# Designing a nanobody against a Rhizobium phosphodiesterase

How does a binder cover a surface where aromatic rings and prolines lie among charges and exposed backbone? Nonpolar groups need close packing, while polar groups need partners to replace the water they lose. That was the problem posed by our target, an RpfG family response regulator and c-di-GMP phosphodiesterase from Rhizobium.

The target sequence was: MSKEHSEQPVVLVVEDEYLLAFDLADSLGDRDLIVLGPAPTIAQALSLIAETDEIDCAILDVSIKGEMVFPVAEALSERGIPFVFTTGYEKSVFGERFSDIEVYSKPLDIERVTTEISTLAHDHCVKRGHA

The starting nanobody was: EVQLVESGGGLVQPGGSLRLSCAASGFTLSDDLMSWVRQAPGKGLEWVATIIDDEEYIDYVDSVQGRFTISRDNAKKSLYLQMNSLRAEDTAVYYCARFPLTKDSDEDTEYKRGQGTLVTVSS

This is the structural model for those sequences.
């Protein structure tokens, strides 16, 4: 029996452009969200996912150090964690697997991205508080 | 209060070396991401180097790879940047920055950075 409405949602940021990651983190923090990361590699992102029980949403750069972020997306999907992609690539890179995932093109509208993330993160945070 | 204070900047000739330090207070260096960023005169910020945890992950921007070494000493609450083979294009104000990696409901989610230390590479 806990009142979970005071918990801050947790957002994972997977991004190898550190200054962009810092700008995202500042905007997310202004919205009362806890930032996990930034994780600059697929390996670091997977490690954080494995070690952290409470992740409510994620922002995934499609290409991390020249590799596609899809293993991270798969791990998040397995845990039912919502996420969005950011990219400089065309949407066709994703194929059918992630066709229903929101994709934001770089250069990012930081406020728009973090508004969507705040909604997704809060919705997930409420659901895990009721479980 | 979390504070980061950079030092070690100065005037040096091309090919020279400098060692920058960042003294941290108000928290314990441990499970966090720390970076050096720089701003050349009239330009925007550029990321330089990142170290995560106890050197589990270290990364550099291509232009400094092989010349700069990032390190940390958690007992001394310090981050370092050893800069060798300095070039004119390395002239900038250098800042250290910190992000906590572990979830902490009381922790500030924005990165923290110091006021910077000026490095001038000139003949």
């Amino acid at each position: 029996m806990s009142k979970e409405h005071s918990e801050q949602p947790v957002v994972l940021v997977v991004e190898d452009e550190y200054l962009l990651a810092f700008d995202l983190a500042d905007s997310l923090g202004d919205r009362d969200l806890i930032v996990l990361g930034p994780a600059p590699t697929i390996a670091q992102a997977l490690s954080l996912i494995a070690e952290t029980d409470e992740i409510d949403c994620a922002i995934l750069d499609v290409s991390i150090k020249g590799e596609m972020v899809f293993p991270v997306a798969e791990a998040l999907s397995e845990r039912g964690i919502p996420f969005v992609f950011t990219t400089g690539y065309e949407k066709s890179v994703f194929g059918e697997r992630f066709s229903d995932i929101e994709v934001y093109s770089k250069p990012l509208d930081i406020e728009r991205v973090t508004t969507e993330i705040s909604t997704l993160a809060h919705d997930h945070c409420v659901k895990r508080g009721h479980a | 209060e979390v504070q980061l204070v950079e030092s070690g900047g100065g005037l040096v000739q091309p090919g020279g070396s400098l060692r920058l330090s960042c003294a941290a207070s108000g928290f314990t260096l441990s499970d966090d991401l720390m970076s050096w960023v720089r701003q050349a005169p009239g330009k925007g910020l550029e990321w330089v180097a990142t170290i995560i945890d106890d050197e589990e992950y270290i990364d550099y921007v291509d232009s400094v790879q092989g010349r700069f070494t990032i390190s940390r000493d958690n007992a001394k609450k310090s981050l370092y940047l050893q800069m060798n083979s300095l070039r004119a294009e390395d002239t900038a104000v250098y800042y250290c920055a910190r992000f906590p990696l572990t979830k902490d409901s009381d922790e500030d989610t924005e990165y923290k950075r110091g006021q910077g230390t000026l490095v001038t590479v000139s003949s």

Every structure and binding change here was computed, and none was measured. Numbering runs sequentially along each chain, without an antibody scheme. Edits were always in the binder, and each mutant was built from and compared with the baseline, the best design so far.

1. With Tyr111 to Arg in CDR3, the complex was predicted to be about as stable as before. Tyrosine had rested against the target's Phe22 and Asp26. Arginine left Phe22 for Ala25 and formed a salt bridge with Asp26, apparently an even trade, so the baseline stood.

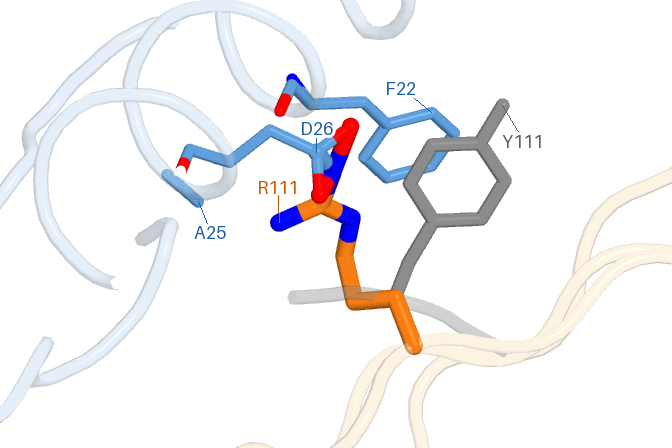
Tyr111 to Arg, with the old side chain gray, the new one orange, and target Phe22, Ala25 and Asp26 blue. Each close-up shows one of several predicted models, with close polar atoms joined by dashes; only those that persist from model to model count as bonds in the text.

2. Ile52 to Asn in CDR2 likely made a far looser binder, by the prediction. Isoleucine had lain against the target's Pro40, and the mutant could not be placed reliably. A polar amide was probably a poor partner for that nonpolar ring.

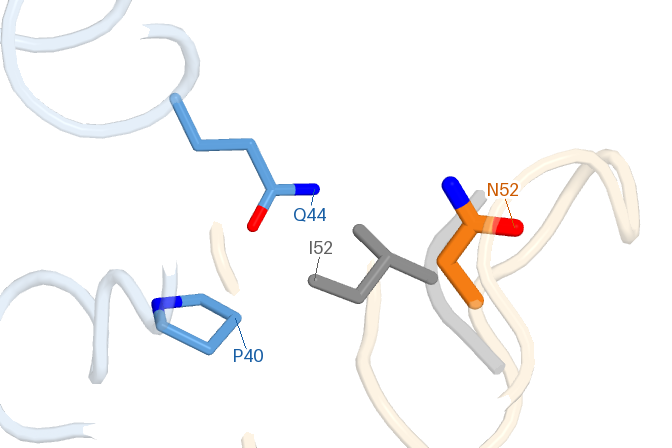
Ile52 to Asn, beside target Pro40 and Gln44.

3. Introduced together, Ile52 to Trp, Ser105 to Asp and Thr109 to Asp greatly impaired predicted binding. Ile52 had touched the target's Pro40, while the two CDR3 residues only grazed the surface. No dependable complex emerged, and added bulk could not be separated from added charge.

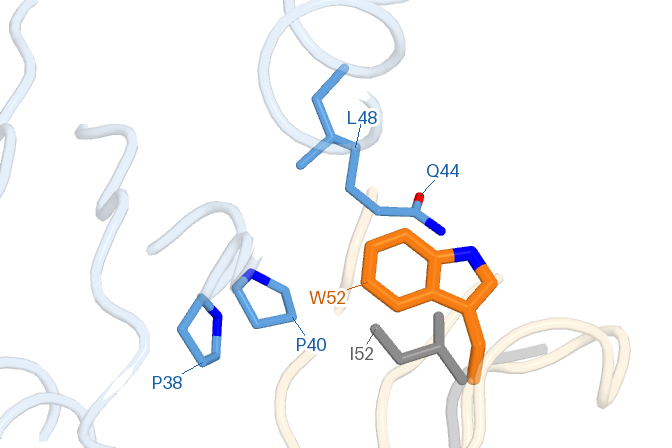
Ile52 to Trp, with target Pro38, Pro40, Gln44 and Leu48.

4. Between the baseline and a mutant with Thr50 to Tyr, Phe99 to Ala and Ser105 to Gln, the better predicted binder was the baseline, by far. Thr50 in CDR2 had met the target's Tyr18, and Phe99 in CDR3 had covered its Phe22, Ala25 and Pro38. The mutant's placement was uncertain, perhaps through crowding at one position or lost packing at the other.

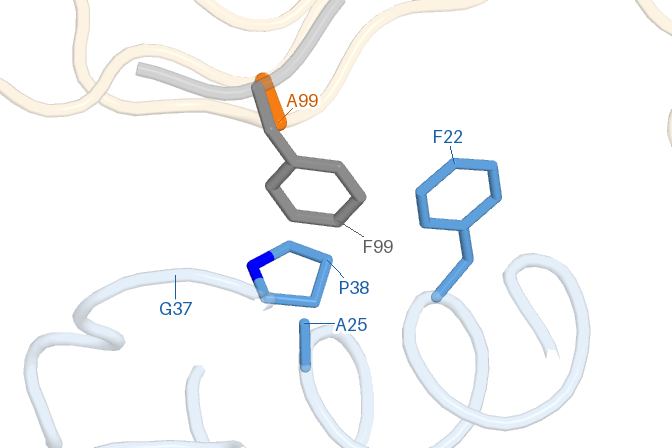
Phe99 to Ala, overlaid on the earlier design's pose, with target Phe22, Ala25, Gly37 and Pro38.

5. With Thr109 to Glu in CDR3, predicted binding went down. Threonine had brushed the target's Ala25, Gly29, Leu33 and Ile34, and glutamate found no lasting partner. A charge may have been unwelcome near that nonpolar patch, though such faint contacts explained little.

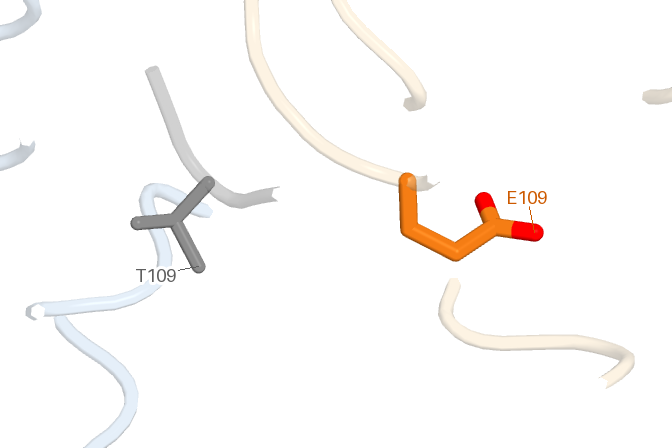
Thr109 to Glu, with the old binder overlaid on the new pose and no target residue near enough to draw.

6. Once the binder acquired Leu33 to Phe in CDR1, the modelled complex was far less stable. Leucine had fitted against the target's Phe22 and Pro38. The mutant had no convincing placement, suggesting that the rigid ring fitted badly in these surroundings.

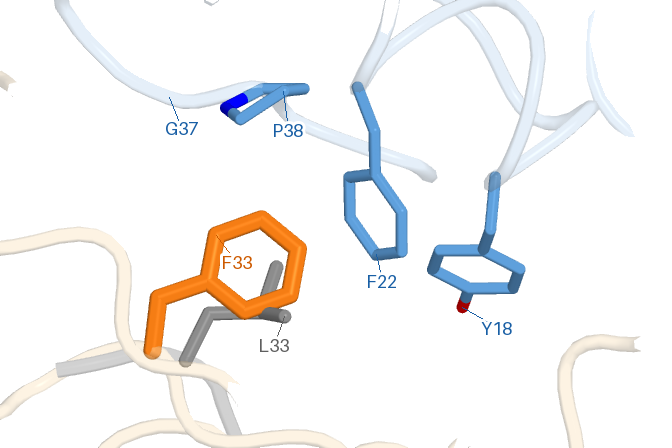
Leu33 to Phe, near target Tyr18, Phe22, Gly37 and Pro38.

7. Leu33 to Phe, Tyr57 to Val and Glu110 to Arg were predicted to make a looser binder. This time Phe33 settled against the target's Tyr18, Phe22 and Pro38, so the ring could be accommodated. Val57 in CDR2 lost tyrosine's packing against target Pro40 and Thr41. Arg110 in CDR3 removed a likely repulsion with target Asp26 but gained no stable contact. The individual effects remained unresolved.

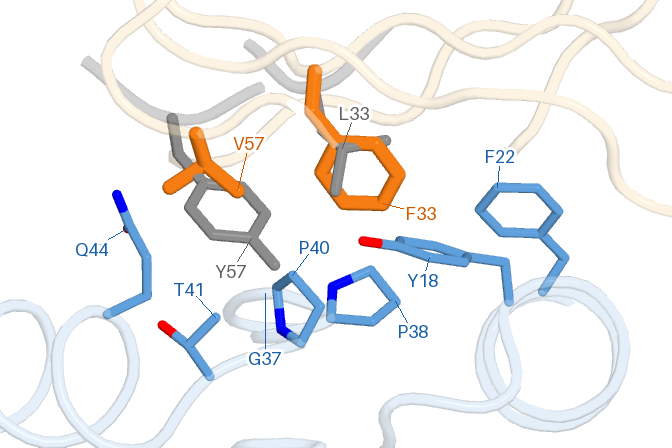
Leu33 to Phe and Tyr57 to Val, with target Tyr18, Phe22, Pro38, Pro40 and Thr41.

8. When introduced into CDR3, Leu101 to Gln improved predicted binding. Leucine had simply rested on the target's Gly37. Glutamine kept that contact and hydrogen-bonded to the backbone of Gly37 and Pro38, probably satisfying polar groups that a hydrocarbon could only cover. This mutant became the baseline.

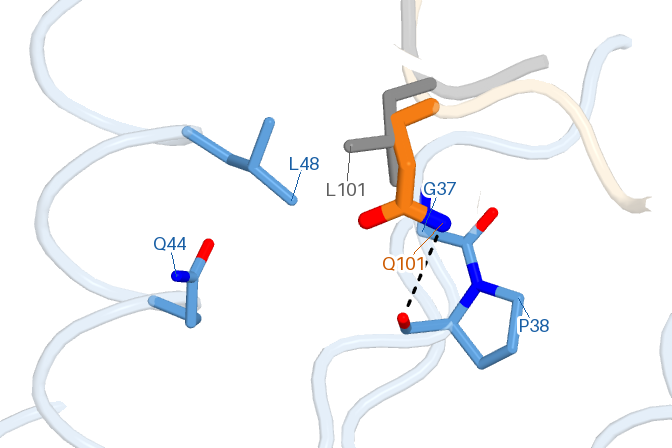
Leu101 to Gln, with target Gly37, Pro38, Gln44 and Leu48.

9. Of the new baseline and its Ile52 to Trp mutant, the better predicted binder was the baseline. Tryptophan kept target Pro40 and reached Gln44, but the binder's Tyr57 came off Pro40 and Thr41, and its Gln101 lost the bond to Gly37. The large ring seemed to disturb its neighbours.

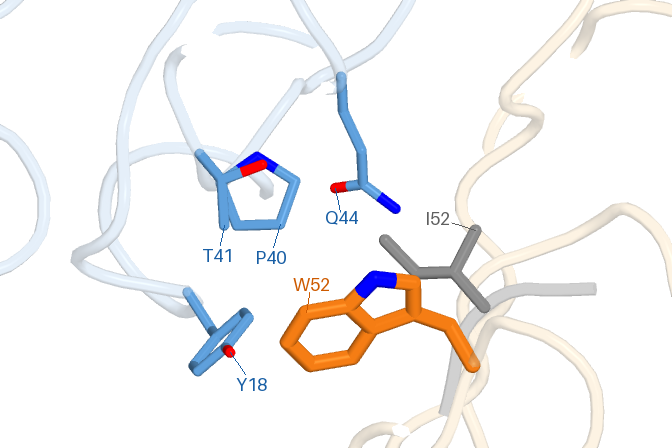
Ile52 to Trp, near target Tyr18, Pro40, Thr41 and Gln44.

10. With Ile52 to Trp, Asp108 to Thr and Tyr111 to Ile, predicted binding fell sharply. Trp52 left target Pro40 for Gln44, Ile111 kept target Phe22 but exchanged Asp26 for Ala25, and position 108 still had no regular partner. The binder's Phe99 and Gln101 also lost contacts, suggesting a wider shift that no single edit could be blamed for.

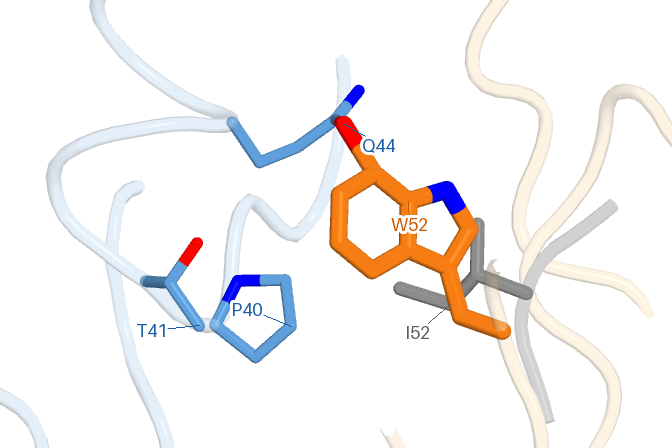
Ile52 to Trp, beside target Pro40, Thr41 and Gln44.

11. Given Pro100 to Arg in CDR3, the complex was expected to be about as stable as before. Both residues merely skimmed the target's Gly37. The binder's Gln101 lost its hydrogen bond to Gly37, so that particular bond appeared dispensable. The baseline stayed.

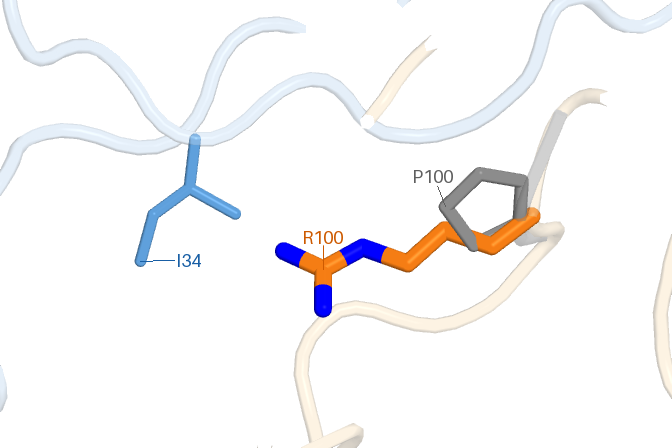
Pro100 to Arg, with target Ile34.

12. Ile52 to Tyr made a looser binder in the prediction. The ring lay against the target's Gln44 instead of Pro40, while the binder's Pro100 gained a backbone hydrogen bond with Gly37. Those gains apparently did not repay the loss of isoleucine's compact fit.

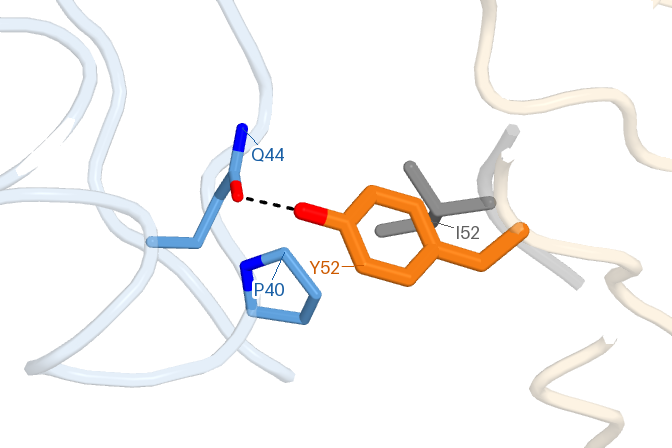
Ile52 to Tyr, beside target Pro40 and Gln44.

13. Placed in CDR1, Leu33 to Ser impaired predicted binding. Leucine had pressed against the target's Phe22, whereas serine only grazed Gly37 and Pro38. The binder's Tyr57 picked up target Gln44, but Gln101 lost its bond to Pro38. Serine was probably too small and polar for this aromatic patch.

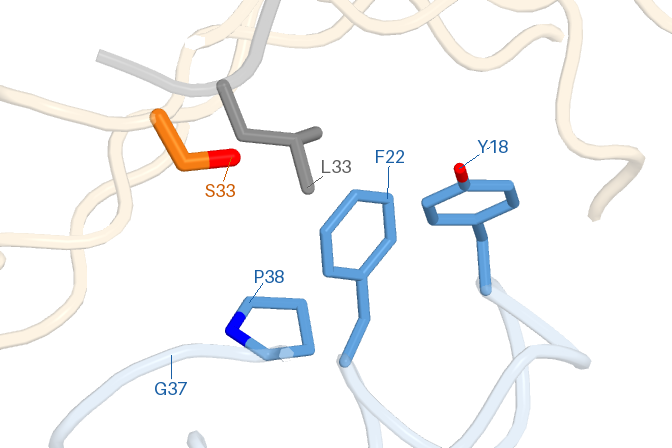
Leu33 to Ser, with target Tyr18, Phe22, Gly37 and Pro38.

14. Between the baseline and a mutant with Asp59 to Asn, Phe99 to Leu and Thr109 to Arg, the prediction strongly favored the baseline. Asp59 in CDR2 had formed a salt bridge with target Lys65, Phe99 had covered target Ala25, Val35, Gly37 and Pro38, and Thr109 had brushed Val35. No trustworthy arrangement remained, with the lost charge only one possible cause.

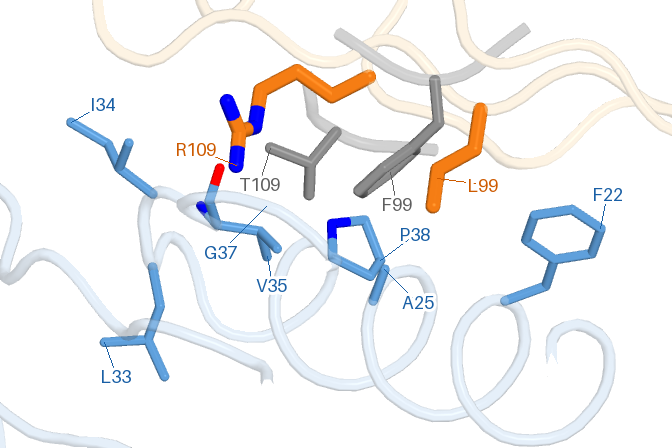
Phe99 to Leu and Thr109 to Arg, with target Phe22, Ala25, Val35, Gly37 and Pro38.

15. With Lys103 to Arg in CDR3, predicted binding roughly stayed put. Lysine had touched the target's Val10 and paired with its Glu54, while arginine only skimmed its Ile34 and Leu36. The salt bridge may have been worth little, as often happens where water competes. Lysine was retained.

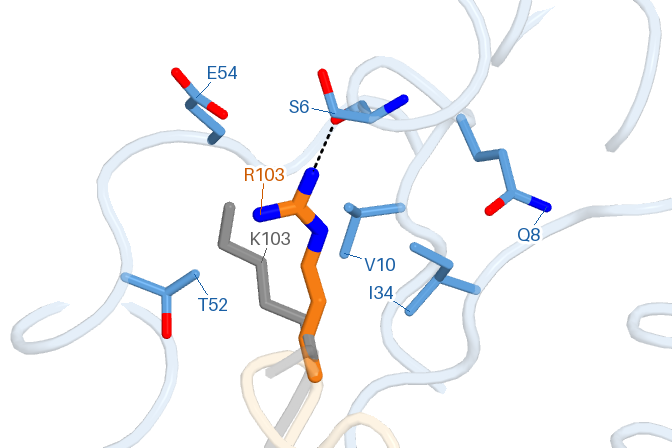
Lys103 to Arg, near target Val10, Ile34 and Glu54.

16. When the binder acquired Asp59 to Met, the computed complex was far less stable. Methionine could not replace the salt bridge to the target's Lys65, and the mutant found no reliable position. This lone edit suggested that the carboxylate mattered.

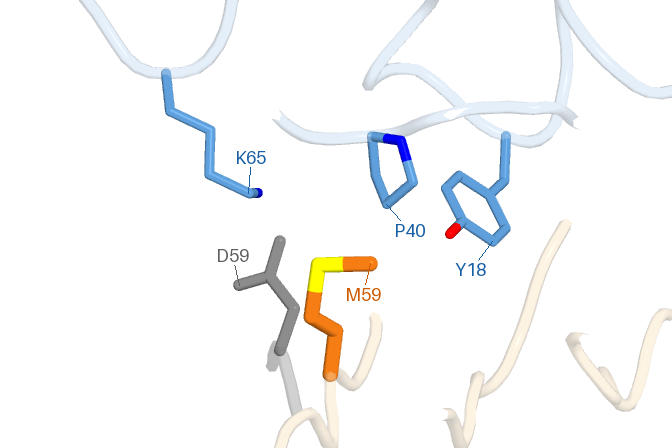
Asp59 to Met, with target Tyr18, Pro40 and Lys65.

17. Tyr57 to Leu, Phe99 to Ile and Pro100 to His were predicted to make a far tighter binder. Leu57 kept only target Pro40, Ile99 kept only target Pro38, and His100 lightly touched target Val35 and Gly37. The gains lay elsewhere: the binder's framework Val37 reached target Leu19, while Gln101 hydrogen-bonded to target Gln44 and now used its backbone, instead of its side chain, to bond with Gly37. Smaller side chains and a loop freed of proline may have allowed closer seating, but no edit was tested alone. All three were kept.

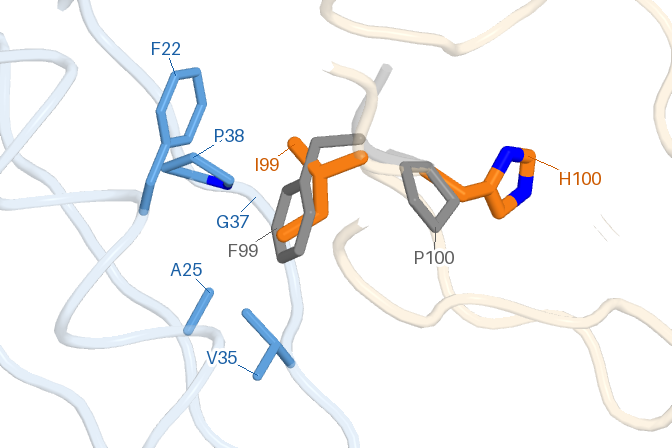
Phe99 to Ile and Pro100 to His, with target Phe22, Ala25, Val35, Gly37 and Pro38.

The best design thus carried Tyr57 to Leu, Phe99 to Ile, Pro100 to His and Leu101 to Gln. Its predicted binding was far better than at the start, and its interface was modelled with confidence.

Its sequence was: EVQLVESGGGLVQPGGSLRLSCAASGFTLSDDLMSWVRQAPGKGLEWVATIIDDEELIDYVDSVQGRFTISRDNAKKSLYLQMNSLRAEDTAVYYCARIHQTKDSDEDTEYKRGQGTLVTVSS

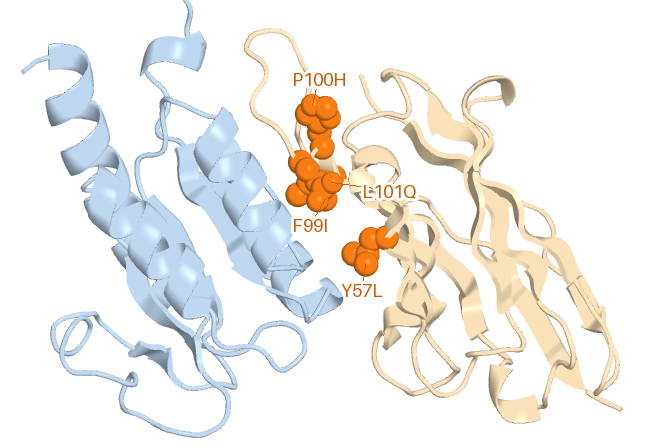
The final complex, with the target pale blue, the binder pale orange and the changed side chains as orange spheres.

So what did this target want? The predictions favored nonpolar cover for its helical Tyr18, Leu19 and Phe22, supplied by the binder's Leu33, Val37, Trp47 and Tyr111, with help from Ser35 and Thr50. For the target's prolines, they favored compact aliphatic side chains: Ile52 and Leu57 on Pro40, and Ile99 on Pro38, although Leu57 and Ile99 were supported only as a set with His100.

They also favored two polar anchors in the binder: a carboxylate at 59 facing target Lys65 and Tyr18, and a glutamine at 101 bonding to the target's exposed backbone and Gln44. The single edits they disfavored were an aromatic or asparagine at 52, phenylalanine or serine at 33, methionine at 59 and glutamate at 109, while arginine at 100, 103 or 111 brought no predicted gain.